# Recognising a charged protein surface: an antibody Fv against ribosomal protein bS16

A surface that mixes acidic and basic groups poses an awkward problem for a binder. Every polar group that is covered must give up water, and a charge that suits one residue may repel its neighbour. The target here, small ribosomal subunit protein bS16 from Roseiflexus castenholzii, presented such a surface across its strands, loops and a helix.

Target sequence: MVTIRLRRTGKTKKPSYRLVVADSRAPRDGRFIEIVGHYNPVRQPKELNVKADRVRYWLGVGAQPSETVVRLLKQVGVLDADGKPAPVTPIEG

Starting Fv: VH: QVQLQESGPGLVKPSQTLSLTCSFSGFSLSTPYIAVGWIRQPSGKGLEWLAHISWKDEKYYNPSLKSRLTISKDTSKNQVSLKITSVTAADTAVYFCARFTTRTESFDSWGQGTLVTVSS VL: DIQMTQSTSSLSASVGDRVTITCRASQSISSGLNWYQQKPGKAVKLLIYWADELESGVPSRFSGSGSGTDYTLTISSLQQEDFATYFCQQHYKYPYTFGQGTKLEIK

Co-folded model of the target and the binder:
């Protein structure tokens, strides 16, 4: 099973993460198929860089996002409030 | 072993169309998350991304040059081509082809480059 | 377009030195940054991707760091083969853009 999950990249007290596509059997910080983003929750302003087209591709082929990744994907508009793929042509301000 | 090699005309007259071909081996453009692209470097200057084409035939162009660029691929021949119309002296540069991978969002293998001079 | 600025165009150093090369983006690029090495007559080499991930086969003396708009490439103990021009490149937004390069020369 293919998943989309966070891989830690920062220091113990200053965590940052890569969003990665990986086989669910792979170790959390081990092999990955693709890096699809970066998340730094402690920086001001917080950093959230999502390669939306790549995430949409992987969701379309059945990759399963973790609960934390689902929340991040809602924030950037890849998933709607119900956790379903959002329309690709939204009105942007 | 991944290898890319550029071929081009060397010398092109102003207003003509510049045609470049990238031939590569050790990978296929039918592989998901792979693309091949073109970057150029005028003498003594930095690198400028021109275009790339994905395994799905999605084409991405530098907006500053988009009206003059055409990228295409022939997956069965392991080739990617770039055309630049209406060239001027500003198009004189070393032209590189490179493999792009969405695995890391990077140009992870490059050719050695080919010099193209635009001169009368 | 996102402008990438390498404030130092040329830097002199000796073998064994610790060298730091900087790159500034005109807006936050959230670690969407790569580093490349260029030597005359040779294929450009990828060194670092996503700001701090070391490419396979690249010596561990190379490292990347930074966030937001400010990024650095560090060579912990300079070797003879490290004299080259180094470029940063952002992949946060199209068009992908490069810094103008920092040439590292023998002192």
């Amino acid at each position: 099973m293919v998943t989309i999950r966070l891989r830690r990249t920062g220091k113990t007290k200053k965590p940052s993460y890569r969003l990665v596509v990986a086989d669910s059997r792979a170790p959390r910080d081990g092999r990955f198929i693709e890096i699809v983003g970066h998340y730094n929750p402690v920086r001001q302003p917080k950093e959230l860089n999502v390669k939306a087209d790549r995430v949409r591709y992987w969701l379309g082929v059945g990759a399963q996002p973790s609960e934390t990744v689902v929340r991040l994907l809602k924030q950037v508009g890849v998933l709607d409030a119900d956790g379903k793929p959002a329309p690709v042509t939204p009105i942007e301000g | 072993q991944v290898q890319l090699q550029e071929s081009g005309p060397g010398l092109v007259k102003p207003s003509q169309t510049l045609s470049l071909t990238c031939s590569f081996s050790g990978f296929s453009l039918s592989t998901p998350y792979i693309a091949v692209g073109w970057i150029r470097q005028p003498s003594g200057k930095g690198l400028e991304w021109l275009a790339h084409i994905s395994w799905k035939d999605e084409k991405y162009y530098n907006p500053s040059l988009k009206s003059r660029l055409t990228i295409s691929k022939d997956t069965s021949k392991n080739q990617v081509s770039l055309k630049i119309t209406s060239v001027t002296a500003a198009d004189t540069a070393v032209y590189f082809c490179a493999r792009f991978t969405t695995r890391t969002e990077s140009f992870d293998s490059w050719g050695q480059g080919t010099l193209v001079t635009v001169s009368s | 377009d996102i402008q990438m600025t390498q404030s130092t165009s040329s830097l002199s150093a000796s073998v064994g030195d610790r060298v730091t090369i900087t790159c500034r983006a005109s807006q936050s690029i959230s670690s969407g940054l790569n580093w490349y090495q260029q030597k005359p007559g040779k294929a450009v080499k990828l060194l670092i991707y996503w700001a701090d991930e070391l490419e396979s086969g690249v010596p561990s003396r190379f490292s990347g760091s930074g966030s937001g708009t400010d990024y650095t490439l560090t060579i912990s103990s300079l070797q003879q083969e490290d004299f080259a021009t180094y470029f940063c490149q952002q992949h946060y937004k199209y068009p992908y853009t490069f810094g103008q390069g920092t040439k590292l020369e023998i002192k």

All structures were computed rather than measured, as was every judgement of whether a change helped, harmed or preserved binding. Numbering runs sequentially along each chain, without an antibody scheme. Antibody residues are marked heavy or light, and unmarked residues belong to the target. Each variant was compared with the parent, the best design up to that point.

In the starting model, the light chain lay against the target's strands. The third heavy-chain binding loop, CDR-H3, ran beside I33, E34 and I35 and reached the helix at R54.

## Heavy T102→N

Heavy T102, in CDR-H3, hydrogen-bonded to E34 and R54 and rested against the arginine. The computed verdict on asparagine was a slight gain, and this variant became the parent.

Heavy N102 still lay against R54 but made neither hydrogen bond. Heavy W55 also lost its packing with Y57, as did heavy R103 with I33. These contacts did not explain the gain.

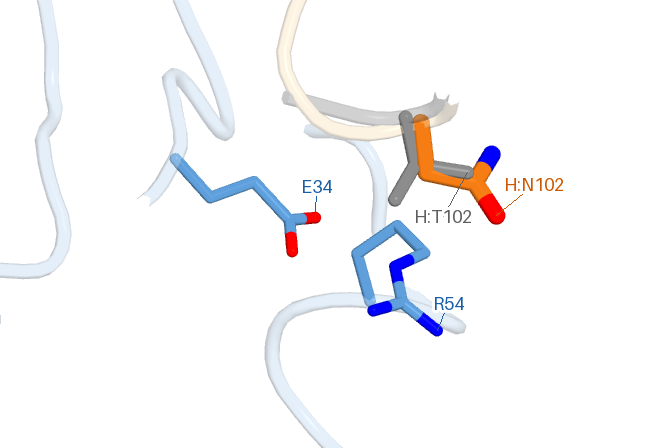
Heavy T102→N beside E34 and R54, with the old side chain gray, the new one orange and target residues blue. Only one of the repeated predictions is pictured each time, with dashes for its possible hydrogen bonds; the text follows the consensus of the predictions, so the two can differ.

## Heavy E58→K / heavy Y60→R / heavy N102→T

Heavy E58 and heavy Y60, in CDR-H2, had no lasting contact with the target, while heavy N102 leaned on R54. Under these changes, predicted binding was slightly worse, and the parent was kept.

Neither new basic residue found a steady partner. The threonine hydrogen-bonded to R54, heavy P32 met Y57, and heavy E105 no longer sat close to E34. Nothing here clearly accounted for the small loss.

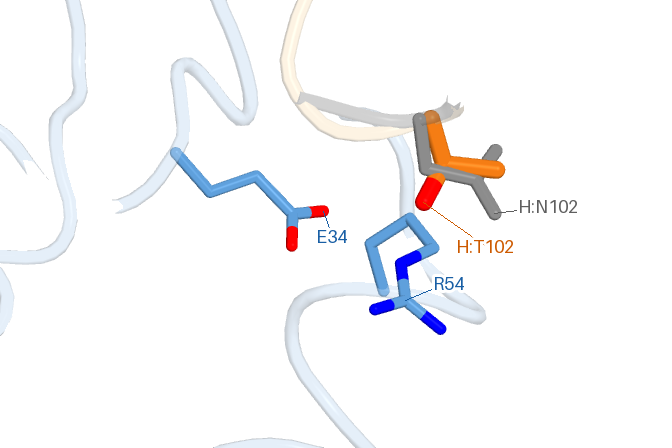
Heavy N102→T with E34 and R54.

## Heavy N102→V / light G32→N / light Y92→E

Heavy N102 lay against R54. Light G32 in CDR-L1 grazed N49, and light Y92 in CDR-L3 packed against that same residue. With these replacements, the interface was predicted to become far weaker, and the variant was dropped.

The complex could not be modelled reliably. Crowding at the former glycine, or a carboxylate in place of an aromatic ring, may have disturbed the fit around N49, but no change was isolated.

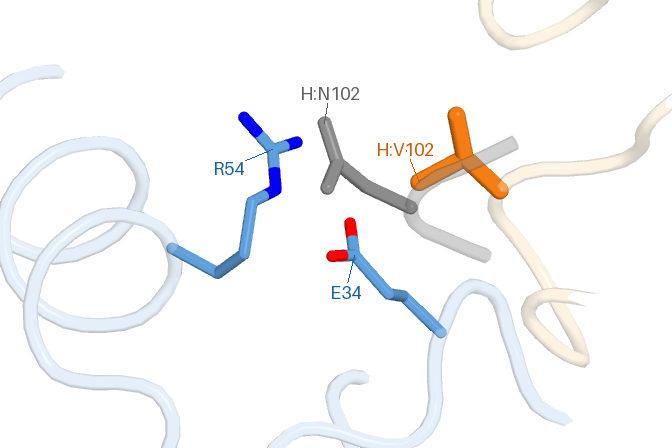
Heavy N102→V with E34 and R54.

## Heavy N102→K / light S28→H / light D52→Y

In the parent, heavy N102 touched R54, light S28 in CDR-L1 brushed E47, and light D52 in CDR-L2 formed a salt bridge with R18. Swapping in the new residues was expected to leave a far weaker binder, so the parent stood.

No dependable binding geometry emerged. Tyrosine could not supply the charge that paired with R18, and lysine would have brought positive charge toward R54. Either might have contributed.

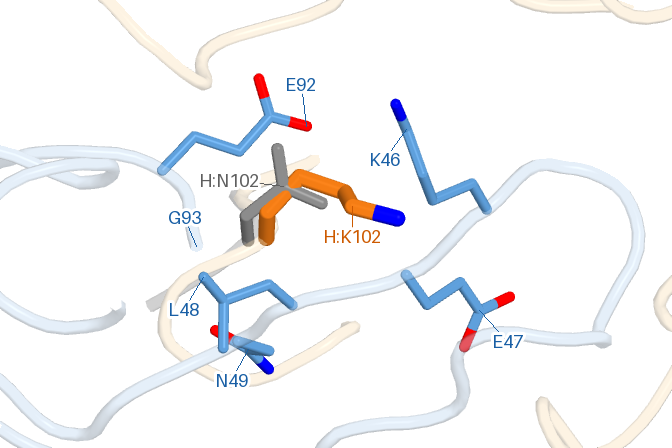
Heavy N102→K, with the old binder laid onto the new pose and K46, E47, L48 and N49 among the residues drawn.

## Heavy E58→K / heavy E105→S

Heavy E58 had no steady partner. Heavy E105, in CDR-H3, packed against K51 but sat near the like charge of E34. The variant showed better predicted binding and became the parent.

Heavy S105 only skimmed K51, and heavy K58 lay against I91. Heavy R103 gained contact with F32 and lost its hydrogen bond to the I33 backbone. Removing an acid from beside E34 plausibly relieved repulsion, although that proximity had also vanished in an earlier variant without benefit. The lysine's share could not be separated.

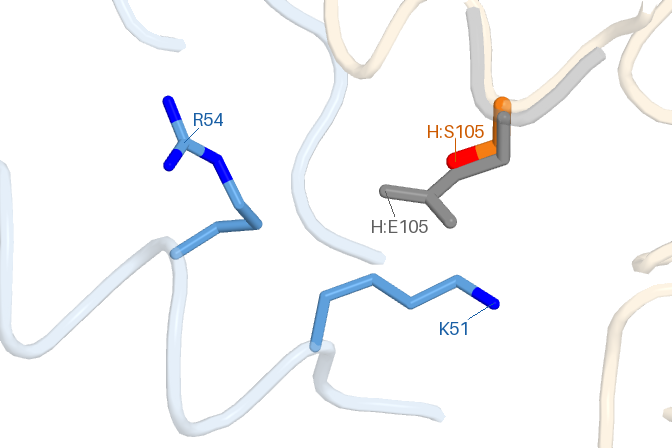
Heavy E105→S with K51 and R54.

## Light G32→Y / light W50→Q

Light G32 lay at the fringe of N49. Light W50, in CDR-L2, spread across R18, I35, G37, H38, N49 and K51, and its backbone hydrogen-bonded to R18. The computed verdict was a large loss, and neither change was kept.

The model gave no trustworthy placement. Glutamine probably could not replace the broad indole face, which suits both exposed backbone and the aliphatic stems of charged residues. Tyrosine may also have lacked room where glycine had been.

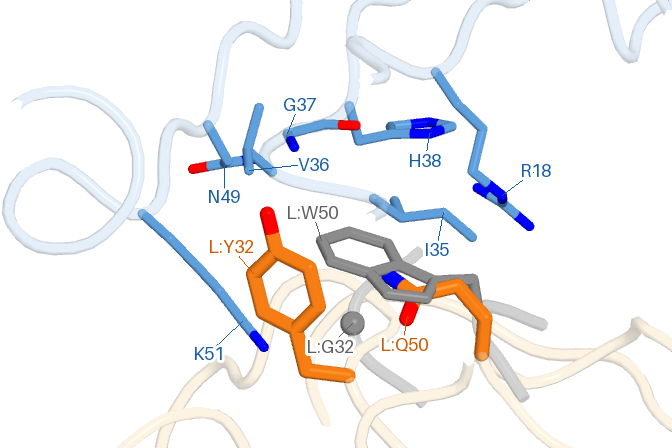
Light W50→Q and light G32→Y with R18, I35, G37, H38, N49 and K51.

## Heavy Y33→G

Heavy Y33, in CDR-H1, hydrogen-bonded to Y57 and packed against Y57 and W58. Under the change to glycine, predicted binding was essentially unaffected, and the parent was retained.

Glycine made no steady contact, but heavy W55 settled against R54 and Y57, and heavy K58 formed a salt bridge with D53. These contacts may have compensated for the missing ring.

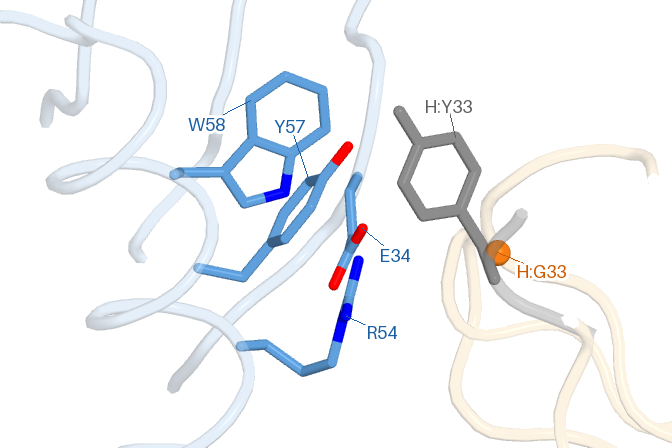
Heavy Y33→G with E34, R54, Y57 and W58.

## Heavy Y33→M / heavy R103→L

Heavy Y33 engaged Y57 and W58. Heavy R103, in CDR-H3, rested on F32 and shared a main-chain hydrogen bond with I35. Under this pair of changes, the modelled interface became far weaker, and the variant was set aside.

Its binding geometry was uncertain. Since removing the tyrosine ring had been tolerated, suspicion fell on the loss of arginine, which may have helped hold the loop along the target strand. A poor fit of methionine could not be excluded.

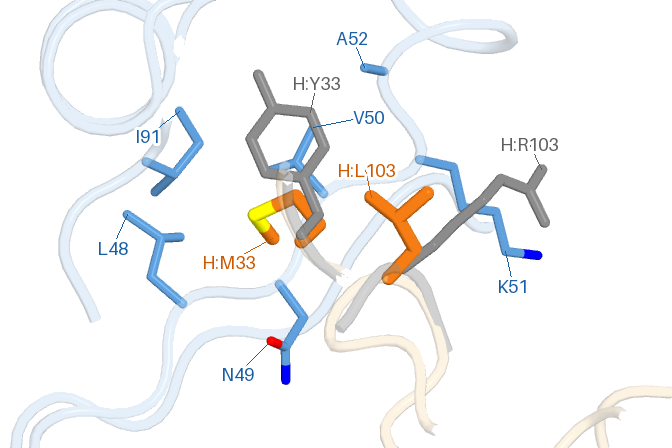
Heavy R103→L and heavy Y33→M, with the old binder laid onto the new pose and L48, N49, V50 and K51 among the residues drawn.

## Heavy N102→E / light Y92→D

Heavy N102 rested against R54, and light Y92 against N49. Swapping in the acids was predicted to leave a far weaker binder, and the parent stayed.

Heavy E102 formed a salt bridge with R54 but came close to E34. Light D92 hydrogen-bonded to N49, while light S30 lost its E47 packing and its backbone bond to N49, and light W50 lost H38. Repulsion, the cost of stripping water from carboxylates and a loosened light chain may together have outweighed the new bonds.

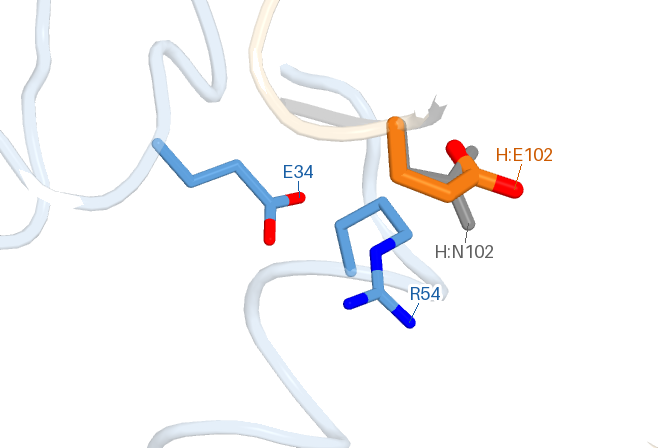
Heavy N102→E with E34 and R54.

## Light S30→N / light Y92→S

Light S30, in CDR-L1, lay against E47 and N49 and bonded to N49 through its backbone. Light Y92 also touched N49. The variant showed slightly poorer predicted binding and was not carried forward.

Light N30 preserved the old contacts, while light S92 exchanged ring packing for a hydrogen bond to N49. Among other shifts, light E53 lost its salt bridge to R18. Losing either the ring or that bridge could have caused the small decline.

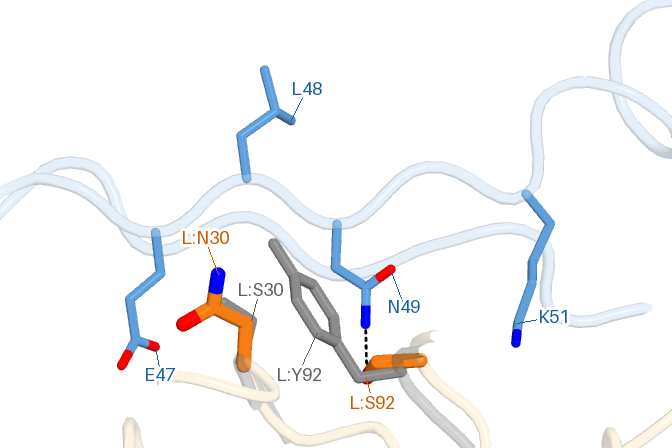
Light S30→N and light Y92→S with E47, L48, N49 and K51.

## Heavy N102→T

Heavy N102, which leaned on R54, was now returned to threonine alone. The computed verdict was neutral, so asparagine remained in the parent.

Threonine restored the hydrogen bonds to E34 and R54, and heavy R103 moved from F32 back to I33. Such bonds may have done little more than replace those to water, which would also fit the earlier slight preference for asparagine.

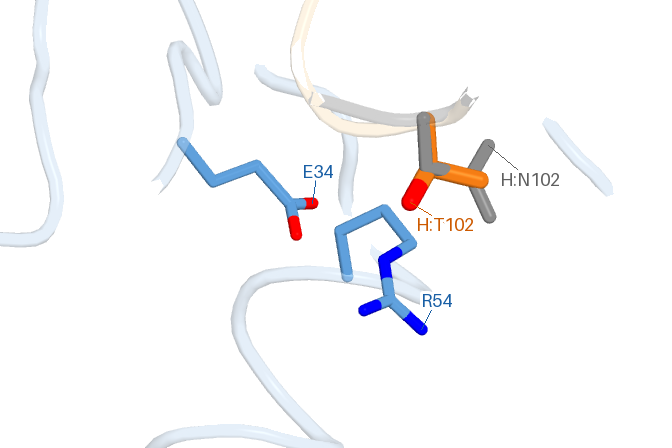
Heavy N102→T with E34 and R54.

## Heavy P32→S / heavy Y60→R / heavy N102→T

Neither heavy P32, in CDR-H1, nor heavy Y60 held a lasting contact, and heavy N102 touched R54. Under these changes, predicted binding was slightly better, and the variant became the parent.

Heavy S32 bonded to R54 through its backbone, and both hydrogen-bonded to Y57 and lay against it. Heavy R60 only brushed D53 and G93, while heavy T102 bonded to E34 and R54. Since threonine alone had been neutral, the gain probably involved serine, arginine or the combination.

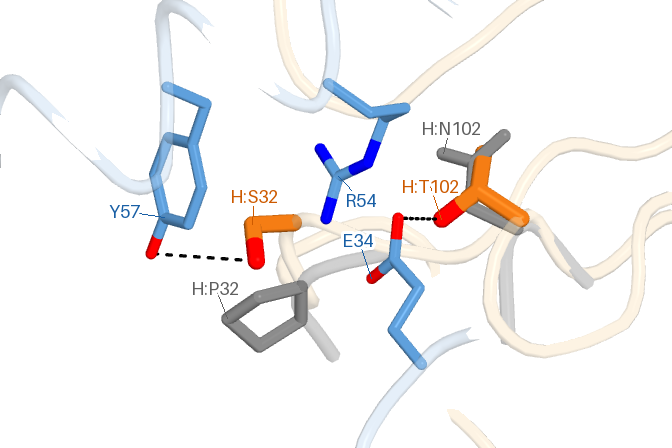
Heavy N102→T and heavy P32→S with E34, R54 and Y57.

## Heavy Y33→G / light S31→G / light E53→D

In this parent, heavy Y33 merely grazed E34 and R54. Light S31, in CDR-L1, lay against H38. Light E53, in CDR-L2, formed salt bridges with R7 and R18 and rested on I35. With these changes, the interface was predicted to become weaker, and the parent was kept.

Light D53 preserved the salt bridges but lost I35, and light G31 scarcely reached H38. Heavy S32 lost its hold on the helix, while heavy K58 gained contacts with the target's C-terminal tail. Thinner packing from the shortened side chains was a plausible cause.

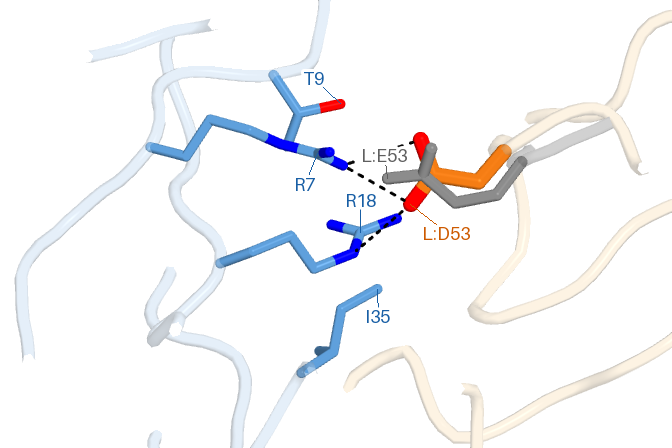
Light E53→D with R7, T9, R18 and I35.

## Heavy K58→Y / light Y49→L / light W50→T

Heavy K58 made only glancing contact with D53. The framework residue light Y49 covered I35, and light W50 spanned the strand surface around G37. Swapping in these residues was expected to leave a far weaker binder, and none was retained.

No reliable complex was obtained. Both variants lacking the tryptophan had fared very poorly, which suggested a need for its broad ring, although it was never changed alone.

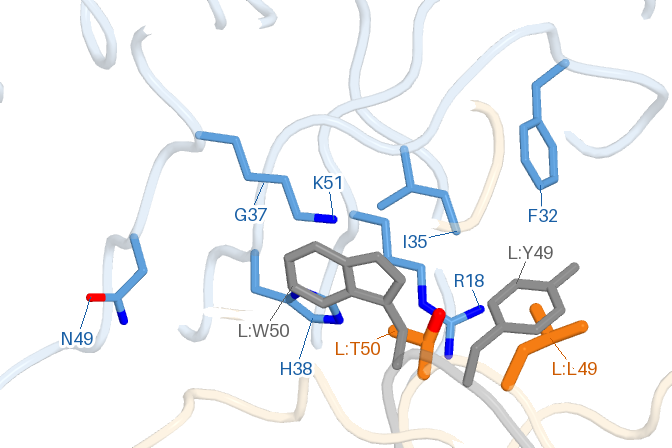
Light W50→T and light Y49→L with R18, F32, I35, G37, H38, N49 and K51.

## Heavy Y33→G

Heavy Y33, at the fringe of E34 and R54, was changed alone in the newer parent. The variant showed essentially unchanged predicted binding, and tyrosine was kept.

Glycine still grazed R54. Heavy S32 lost its contacts with R54 and Y57, while heavy R103 met F32, light S31 bonded to H38 and light D52 bonded to T9. The helix contacts of heavy S32 thus appeared replaceable, and the earlier loss involving this glycine more likely depended on the accompanying light-chain changes.

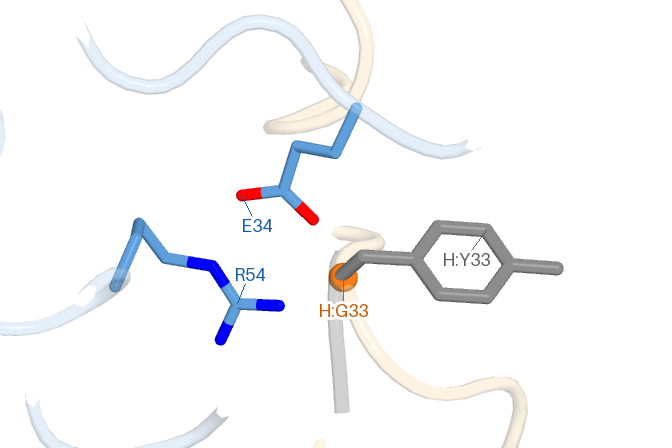
Heavy Y33→G with E34 and R54.

## Light E53→D

Light E53, which paired with R7 and R18 and lay against I35, was shortened by one methylene. The computed verdict was a slight loss, and glutamate was retained.

Aspartate kept only the bridge to R18. It had reached both arginines in the earlier combination, but in neither case did it pack against I35. The longer glutamate probably combined charge pairing and nonpolar contact more easily.

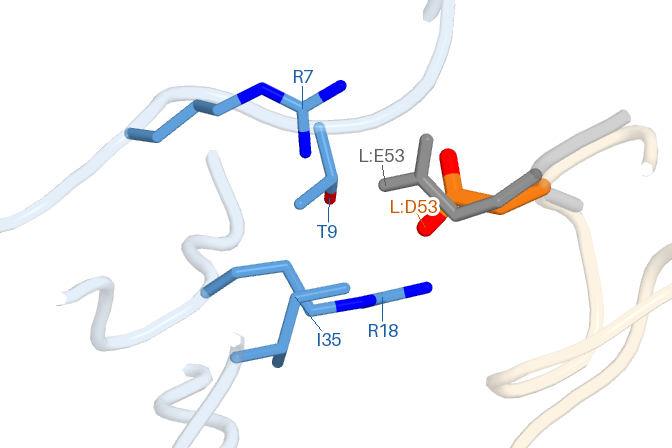
Light E53→D with R7, T9, R18 and I35.

## Heavy P32→S / heavy E58→K / heavy Y60→R / heavy E105→S

These changes separated the best design from the start. Heavy position 102 had returned to threonine, and the light chain was unaltered. The design was predicted to bind far better than the starting Fv, and its interface was modelled with confidence.

Final Fv: VH: QVQLQESGPGLVKPSQTLSLTCSFSGFSLSTSYIAVGWIRQPSGKGLEWLAHISWKDKKRYNPSLKSRLTISKDTSKNQVSLKITSVTAADTAVYFCARFTTRTSSFDSWGQGTLVTVSS VL: DIQMTQSTSSLSASVGDRVTITCRASQSISSGLNWYQQKPGKAVKLLIYWADELESGVPSRFSGSGSGTDYTLTISSLQQEDFATYFCQQHYKYPYTFGQGTKLEIK

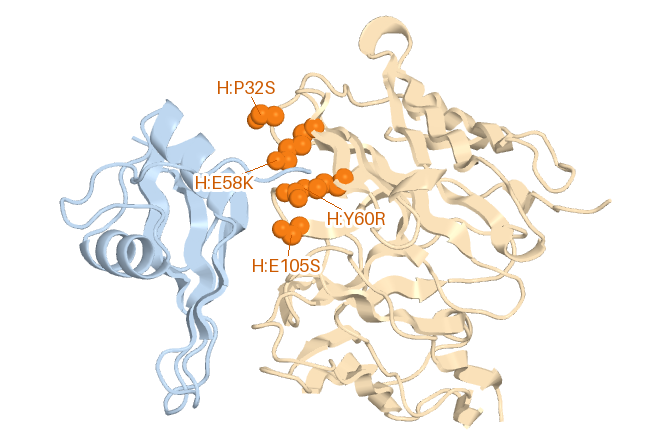
The whole final complex, with the target pale blue, the binder pale orange and the side chains that differ from the start as orange spheres.

## What the target asked of a binder

The predictions favored an aromatic centre with matched charges beside it. Light W50 and light Y49 covered the strands around I35, while light D52 and light E53 met the basic patch of R7 and R18, with glutamate slightly preferred to aspartate at light 53. Near N49, the favored designs kept glycine at light 32 and tyrosine at light 92. Most of these preferences were inferred from combined changes.

In CDR-H3, the predictions favored arginine at heavy 103 along the target strand, a neutral polar threonine or asparagine at heavy 102, and a small uncharged residue at heavy 105. Serine at heavy 32 and basic residues at heavy 58 and 60 accompanied gains without being isolated, whereas the ring at heavy 33 was dispensable.

The changes to avoid were those found in the large predicted losses: replacing light W50, light D52 or heavy R103, enlarging light G32, placing an acid at light 92, or putting either charge at heavy 102, between E34 and R54. On this mixed surface, an added hydrogen bond or salt bridge was by itself a poor guide to predicted binding.